The target is an anti-sigma factor antagonist from bacteria.

Target sequence: MQIETTIRDGVSVTAISGRMDATTVSQFSEECQKLLESGAGRFIIDLGGLEYISSAGLRGILTMGKACRAKGAALAFCSMQSMVADMFKLSGFTSILNVFPTLEDALAGLR

Starting antibody Fv, with heavy chain (HC) and light chain (LC) each numbered sequentially: VH: QVQLQESGPGLVKPSETLSLTCTVSGFSGSSFGVHWVRQAPGKGLEWLGVIIFAGMTDYNTPFTSRLTISVDTSKNQFSLKLSSVTAADTAVYYCARLSSESRDHWGQGTLVTVSS VL: EIVLTQSPDFQSVTPKEKVTITCRASQSVSSRLHWYQQKPDQSPKLLIKHASTLESGIPSRFSGSGSGTDFTLTINSLEAEDAATYYCQQTDVLSVTFGQGTKLEIK

Structure prediction before any mutation:
């Protein structure tokens, strides 16, 4: 799993590629914790390169959401491939997490 | 087509545990995003929490020490347990499937009275 | 915690008039603000999702607008059946809260 964080319009944009499962999710959690500790207040997780997510991956997403809520930070997800998007919908995540079709939509939504 | 129905005792004694079941039908496969919301008589709506995939839960902060939401996926049954109740917990309790991409579905609600 | 404050708490209204209800969030919720209608002894019913998207089967006299912290529900030509309590709800970042409600009664 590859993770790359950039700054767009004052928003922390973290792009994820590959697979998020029990063996890789700690990479995501560590990056998110580092960014929150640095004082970042607005996050977009770009899932455009994510091909697969397991139950452990979904739990990592929930943990980040709880951490953002505790700090008052904004959080959005974007660009999901259809299988991952279906997992978010069927899991119930779309009822409590902010999801956008594209990075540009997410940037506009967090403004 | 999706239907939710709350059930459980209408009367609970103070200090005991309020226990409710939400039975869900009409879903295609296992479906999550089941929320619990309550409404004290004459008052507004108060969100309690949600259960999502694989039994993951998120609770409203005031309830984190007293609230347990769970699921029996083989029966499509969701449970709410609220411990150490007082008269302030008297309310109509709803289960609801809330979705940003499809219709909301709400149960009819069930009144739970906390009284000696 | 995100607090939603509605205005007014109560309004007595005449049929065919335009009604405006506001909801102010204590911090930005982007567009994750929804509007519900609740009639006596009934479950809440979703009217508007994501600030402005009309739910299927809801009459076009209902509309929503706003983003960030300031949101509005509008009933453009009130009907007698619209007598109800209206709630705003936000669903941003694992947080779900409701406004205190706005009760509309028909004169």
């Amino acid at each position: 799993m590859q993770i790359e964080t950039t700054i767009r319009d004052g928003v922390s944009v973290t792009a994820i590629s590959g697979r998020m499962d029990a063996t890789t999710v700690s990479q995501f959690s560590e990056e998110c914790q580092k960014l929150l500790e640095s004082g970042a207040g607005r996050f977009i997780i770009d899932l455009g390169g994510l091909e697969y997510i397991s139950s452990a991956g979904l739990r990592g997403i929930l943990t980040m959401g709880k951490a953002c809520r505790a700090k008052g930070a904004a959080l959005a997800f974007c660009s999901m491939q259809s299988m991952v998007a279906d997992m978010f919908k069927l899991s119930g995540f779309t009822s409590i997490l902010n999801v956008f079709p594209t990075l540009e939509d997410a940037l506009a939504g967090l403004r | 087509q999706v239907q939710l129905q709350e059930s459980g005792p209408g009367l609970v004694k103070p200090s005991e545990t309020l226990s409710l079941t939400c039975t869900v039908s009409g879903f295609s496969g296992s479906s999550f995003g089941v929320h619990w919301v309550r409404q004290a008589p004459g008052k507004g709506l108060e969100w309690l929490g949600v259960i999502i995939f694989a039994g993951m839960t998120d609770y409203n902060t005031p309830f984190t020490s007293r609230l347990t939401i769970s699921v029996d996926t083989s029966k499509n049954q969701f449970s709410l347990k609220l411990s150490s109740v007082t008269a302030a917990d008297t309310a109509v309790y709803y289960c609801a499937r809330l979705s940003s991409e499809s219709r909301d579905h709400w149960g009819q609600g069930t009144l739970v009275t906390v009284s000696s | 915690e995100i607090v939603l404050t509605q205005s007014p708490d109560f309004q007595s209204v005449t049929p065919k008039e335009k009604v405006t209800i506001t909801c102010r969030a204590s911090q930005s919720v982007s567009s994750r603000l929804h509007w519900y209608q609740q009639k006596p002894d009934q479950s809440p019913k979703l009217l508007i999702k994501h600030a402005s998207t009309l739910e299927s089967g809801i009459p076009s006299r209902f509309s929503g607008s706003g983003s960030g912290t300031d949101f509005t529900l509008t009933i453009n030509s009130l009907e007698a059946e619209d007598a109800a309590t209206y709630y705003c709800q936000q669903t941003d970042v694992l947080s779900v809260t409701f406004g205190q409600g706005t009760k509309l009664e028909i004169k």

All structures and binding outcomes described here are computed predictions, not measurements.

## Round 1: LC position 30

LC S30N, in CDR-L1, brings a large predicted loss against the starting design, which remains the baseline. The serine hydrogen-bonds to target N98. Asparagine is also polar, but its longer amide may not fit the same geometry. The variant cannot be placed reliably on the target, so this explanation is tentative.

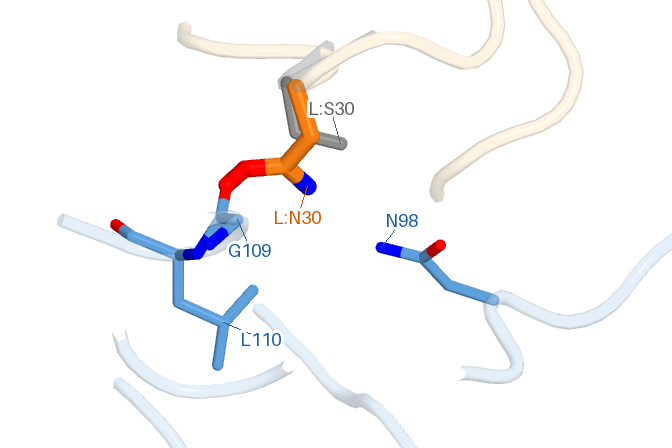
LC S30N beside target N98, G109 and L110, with the old side chain gray, the new one orange and target residues blue. Each close-up shows one of several predicted models, with close polar atoms joined by dashes; the text counts only contacts that most of the models share.

## Round 2: HC position 50

HC V50I, in CDR-H2, gives a predicted gain and becomes the baseline. Both valine and isoleucine rest against target I96, and the extra carbon probably fills this nonpolar contact more completely. Elsewhere, LC R32 now touches target L97, and LC V93 forms a main-chain hydrogen bond with target I96.

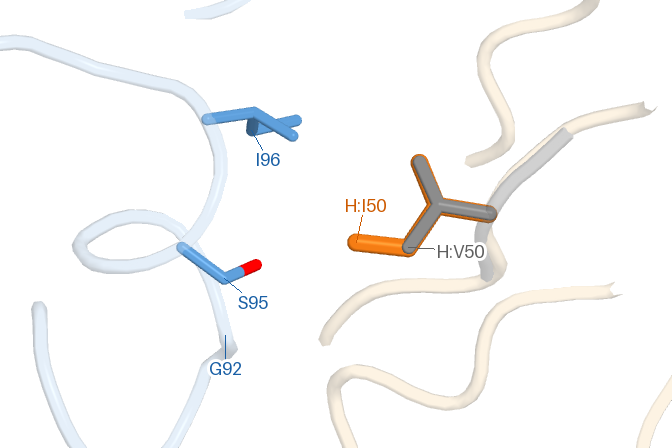
HC V50I with target G92, S95 and I96.

## Round 3: HC position 52

A large predicted loss follows HC I52Y, also in CDR-H2. Isoleucine lies against target S91 and F93, whereas tyrosine meets target L62, F93 and I96. Meanwhile HC I50 loses target I96, and HC H35 loses its hydrogen bond to target S95. The ring appears to make its contacts at its neighbours' expense, and isoleucine stays.

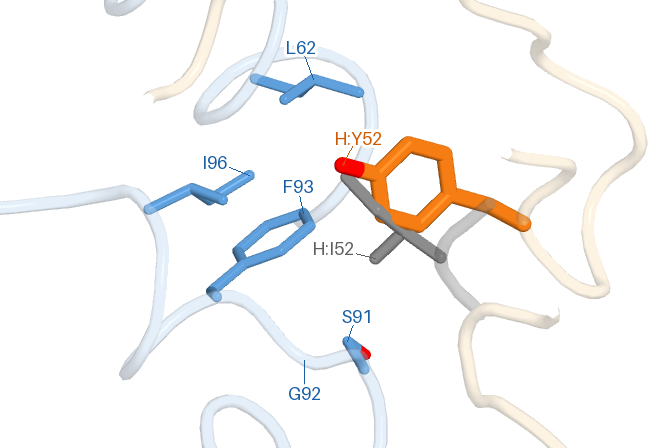
HC I52Y among target L62, S91, G92, F93 and I96.

## Round 4: HC positions 53 and 58

The CDR-H2 mutations HC F53Q and HC D58W together produce a large predicted loss and are dropped. Glutamine keeps the main-chain hydrogen bond to target S91 but lacks the phenylalanine's contact with target L58. Tryptophan lies along target K66 and R69 but cannot form the aspartate's salt bridge to that arginine, and HC T57 loses its backbone hydrogen bond to the lysine. Either mutation, or both, could be responsible.

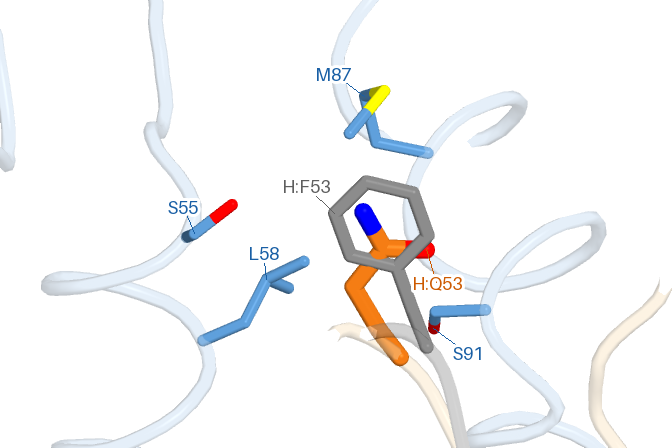
HC F53Q near target S55, L58, M87 and S91.

## Round 5: HC position 58 and LC position 32

Pairing HC D58A with LC R32L, in CDR-L1, leaves predicted binding about level, and the baseline stands. Alanine gives up the salt bridge to target R69. Leucine still touches target N98 but lacks the arginine's hydrogen bonds to the target backbone at T94, S95 and L97. New hydrogen bonds from HC T61 and the HC Y59 backbone to target R69 may compensate.

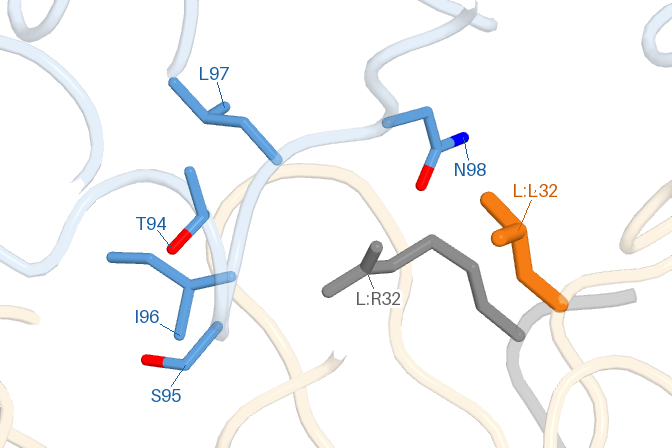
LC R32L alongside target T94 through N98.

## Round 6: HC position 100

HC S100F, in CDR-H3, yields neither a clear predicted gain nor a loss and is not retained. The serine's hydrogen bond to the backbone of target T94 gives way to a ring resting on target S95. The HC S99 backbone picks up a hydrogen bond to target T94, which may even out the exchange.

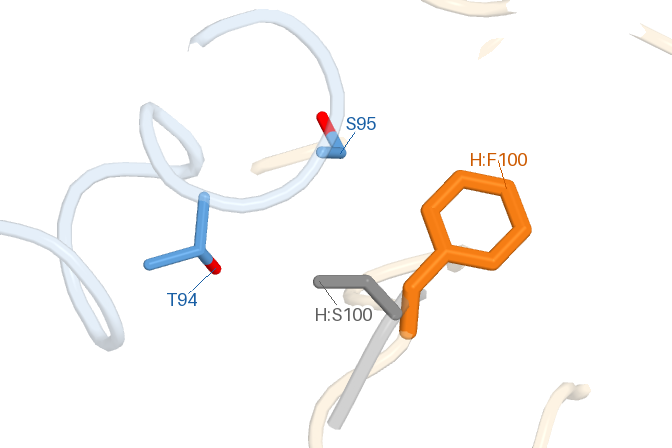
HC S100F with target T94 and S95.

## Round 7: LC positions 94 and 96

With LC L94W and LC V96I, both in CDR-L3, the design suffers a large predicted loss, so neither is kept. The leucine nestles among target L62, G65, K66, I96 and L97. Tryptophan also reaches target I61 and F93, but the main-chain hydrogen bond to target I96 disappears. LC position 96 only grazes the target in either form. An oversized indole is therefore the likelier cause, although the pair does not isolate it.

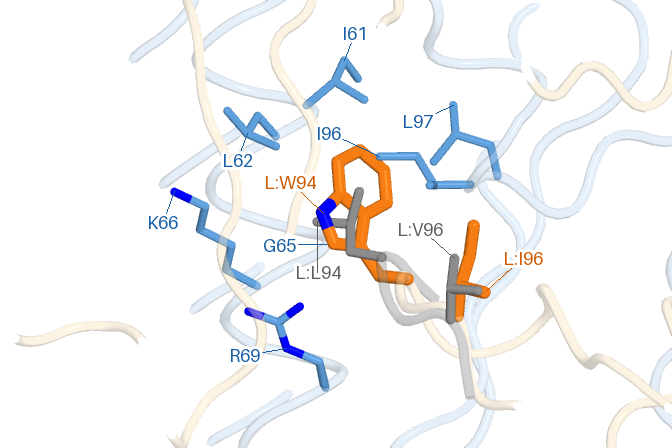
LC L94W and LC V96I with target I61, L62, G65, K66, R69, I96 and L97.

## Round 8: A charge at HC position 52

HC I52K results in a large predicted loss and is set aside. Isoleucine contacts target S91 and F93, while the lysine variant has no dependable modelled arrangement. A plausible reason is the cost of stripping water from a charged group to lodge it beside a largely nonpolar surface.

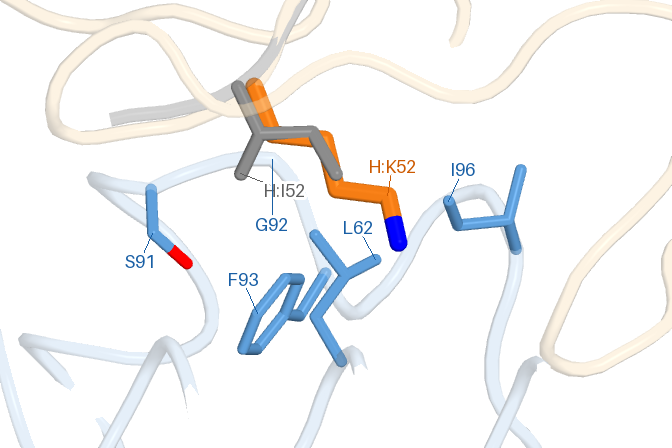
HC I52K laid onto the earlier design's pose, with target L62, S91, G92, F93 and I96.

## Round 9: A charge at LC position 94

For LC L94E, the predicted loss is large, and leucine stays. The complex is too uncertain for new contacts to be assigned. Since the leucine's partners include target L62, I96 and L97, glutamate presumably brings a carboxylate into a pocket better suited to hydrocarbon, even with target K66 and R69 nearby.

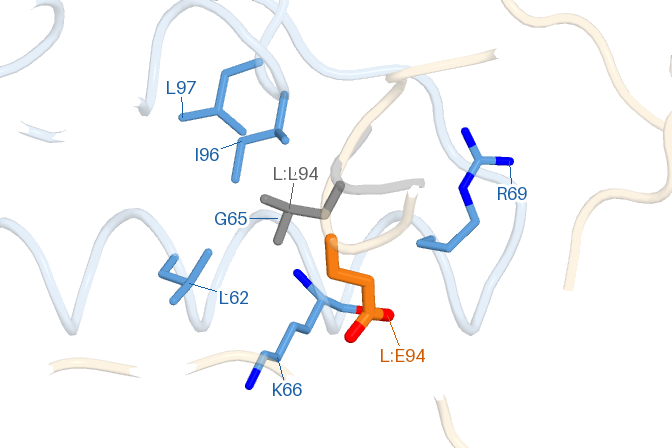
LC L94E with target L62, G65, K66, R69, I96 and L97.

## Round 10: A hydroxyl at HC position 50

HC I50T leads to a large predicted loss, leaving the baseline intact. No trustworthy binding geometry emerges. Threonine is shorter than isoleucine and offers a hydroxyl where target I96 presents only hydrocarbon. Together with round 2, this suggests that both reach and nonpolar character matter here.

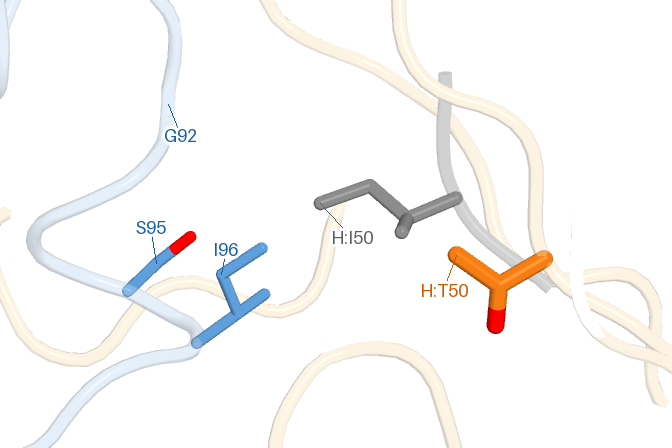
HC I50T near target G92, S95 and I96.

## Round 11: HC position 59

A predicted gain comes with HC Y59N, in CDR-H2, which joins HC V50I in the baseline. The tyrosine only brushes target R69, and the asparagine makes no consistent contact with the target. The contacts do not explain the improvement.

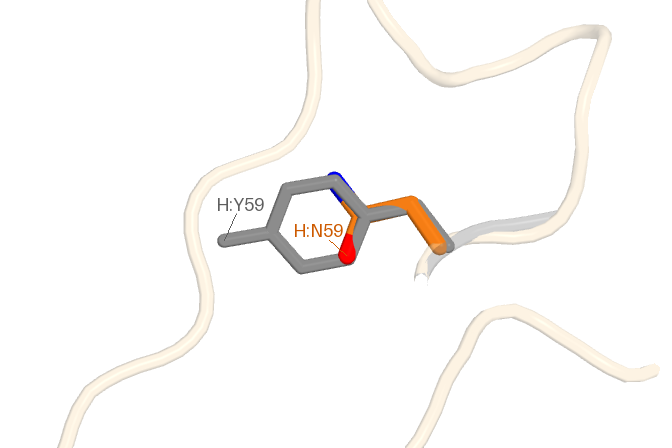
HC Y59N, with no target residue close enough to be drawn.

## Round 12: LC positions 92 and 93

LC D92Y and LC V93L, neighbours in CDR-L3, deliver a predicted gain, and both enter the baseline. Where aspartate hardly reaches the target, tyrosine leans on target N98. Leucine keeps the valine's contacts with target C68 and R69 and extends to target G65 and L75, though a main-chain hydrogen bond to target I96 is lost. LC S30 also gains a hydrogen bond to the backbone of target G109. Fuller coverage of the surface probably helps, but neither mutation can be credited alone.

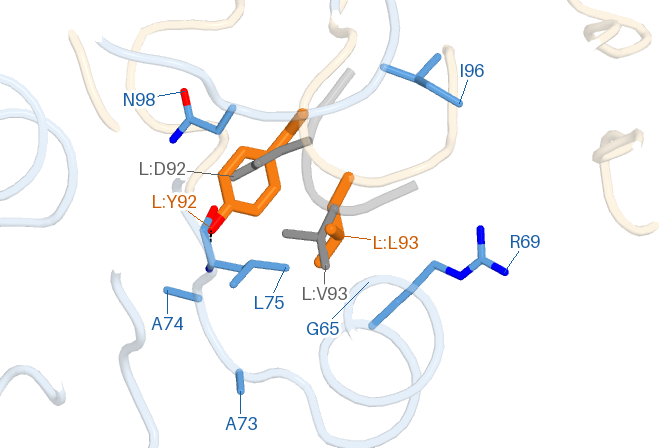
LC D92Y and LC V93L with target G65, R69, A73, A74, L75, I96 and N98.

## Round 13: HC positions 50 and 52

Predicted binding is essentially unchanged by HC I50V with HC I52L, so both isoleucines remain. Valine nearly loses touch with target I96. Leucine holds the contacts that HC I52 now makes with target F93 and I96, and adds target L62 and G92. Its wider reach may offset the shorter neighbour.

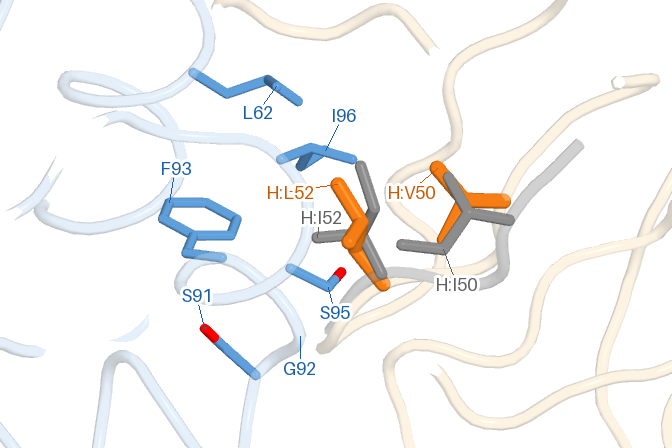
HC I50V and HC I52L among target L62, S91, G92, F93, S95 and I96.

## Round 14: HC positions 30 and 53

HC S30N, in CDR-H1, and HC F53A are together predicted to be roughly neutral, and the baseline holds. HC position 30 skims target L90 either way. Alanine forfeits the phenylalanine's contacts with target S55, L58, R59, S91 and F93. However, HC G33 and HC I52 take up target S91, and HC M56 reaches target L58, so nearby residues seem able to cover for the missing ring.

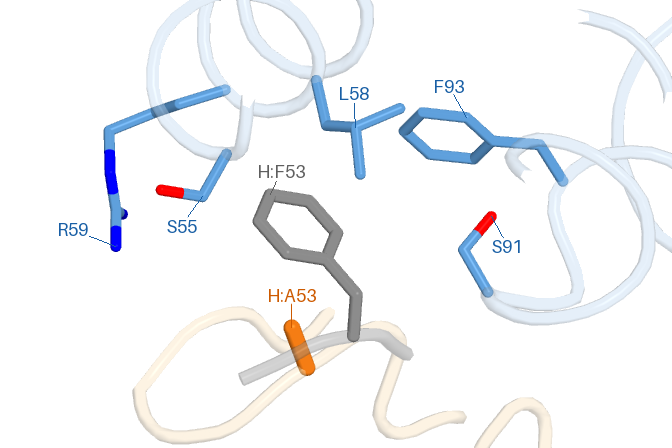
HC F53A with target S55, L58, R59, S91 and F93.

## Round 15: LC position 93

LC L93H incurs a large predicted loss and is discarded. Like leucine, histidine touches target G65, C68, R69 and L75, and it adds hydrogen bonds to the target backbone at G65 and A73. These may not repay the cost of burying a polar ring. Elsewhere, LC S30 loses its hydrogen bond to target N98, and HC F53 loses target R59 and F93.

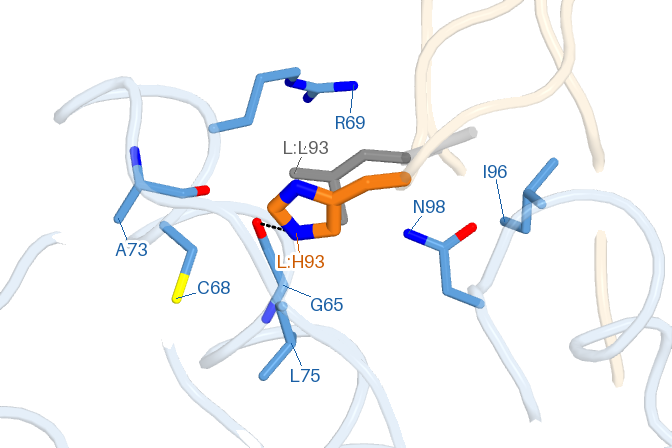
LC L93H near target G65, C68, R69, A73 and L75.

## Round 16: HC position 52 and LC position 94

Combining HC I52Y with LC L94D causes a large predicted loss, and the baseline is unchanged. Tyrosine adds target L62 and G92 to the isoleucine's contacts, but HC I50 again loses target I96. Of the leucine's partners, aspartate keeps only target G65 and L97, and the backbone hydrogen bonds to target R69 and I96 vanish. Rounds 3 and 9 suggest that both mutations contribute.

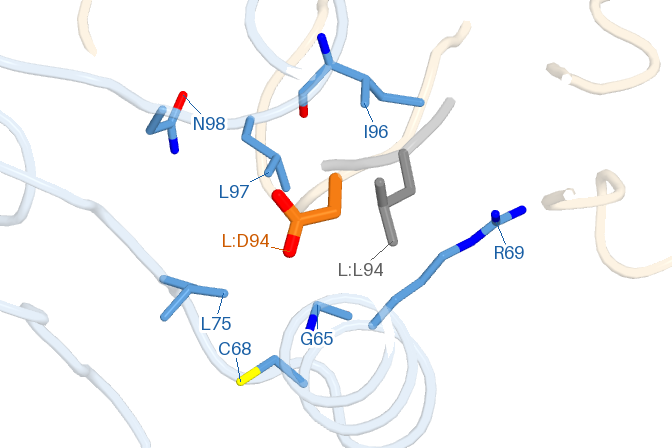
LC L94D with target G65, R69, I96 and L97.

## Round 17: HC position 27 and LC position 91

HC F27W, in CDR-H1, and LC T91M, in CDR-L3, give a large predicted loss, and neither is adopted. Neither ring at HC position 27 engages the target consistently. Methionine settles against target S95, where threonine only skirts target S95, I96 and L97. These contacts do not account for the loss, although the larger side chains might disturb the antibody's own packing.

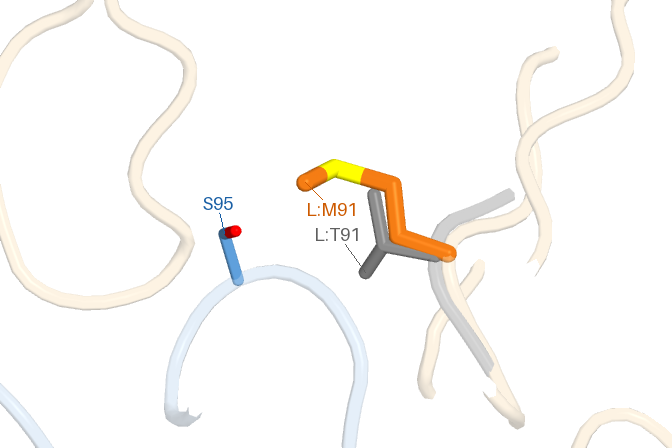
LC T91M beside target S95.

## The highest-ranked design

The best of the series is the round 12 design, carrying HC V50I, HC Y59N, LC D92Y and LC V93L. It shows a large predicted gain over the start, and its interface is modelled with confidence.

Final sequence: VH: QVQLQESGPGLVKPSETLSLTCTVSGFSGSSFGVHWVRQAPGKGLEWLGIIIFAGMTDNNTPFTSRLTISVDTSKNQFSLKLSSVTAADTAVYYCARLSSESRDHWGQGTLVTVSS VL: EIVLTQSPDFQSVTPKEKVTITCRASQSVSSRLHWYQQKPDQSPKLLIKHASTLESGIPSRFSGSGSGTDFTLTINSLEAEDAATYYCQQTYLLSVTFGQGTKLEIK

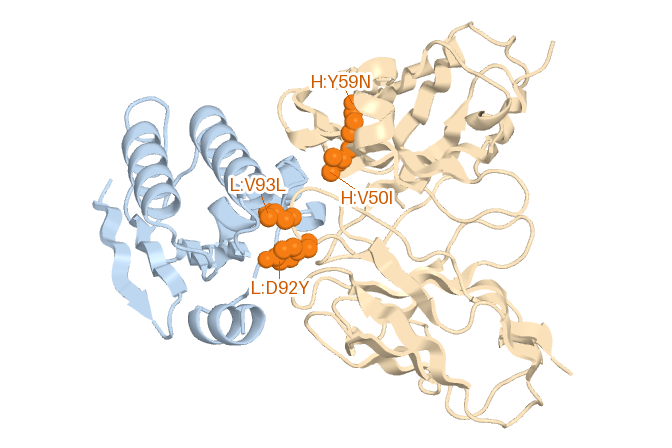
The whole final complex, with the target pale blue, the binder pale orange and side chains that differ from the start as orange spheres.

## What the target favors

The predictions favor medium-sized aliphatic side chains against the target surface around L62, F93, I96 and L97. Isoleucine suits HC positions 50 and 52, with valine and leucine, respectively, about as good when paired. Leucine suits LC position 94. Next to it, the preferred combination is LC L93 reaching target L75 and LC Y92 resting on target N98.

Around this core, the predictions favor serine over asparagine at LC position 30, and asparagine over tyrosine at HC position 59, the latter without a direct contact. HC F32 and HC H35 hydrogen-bond to target L90 and S95, respectively, but are untested. HC F53, HC D58, HC S100 and LC R32 also line the interface, yet each is replaced in a variant with little predicted change.

The mutations to avoid, by these predictions, put charge or polarity into the core: threonine at HC position 50, lysine at HC position 52, histidine at LC position 93 or an acid at LC position 94. Large rings also fare poorly at HC position 52 and probably at LC position 94, even though they touch more of the target. At this site, a nonpolar side chain that fits without displacing its neighbours is expected to serve best.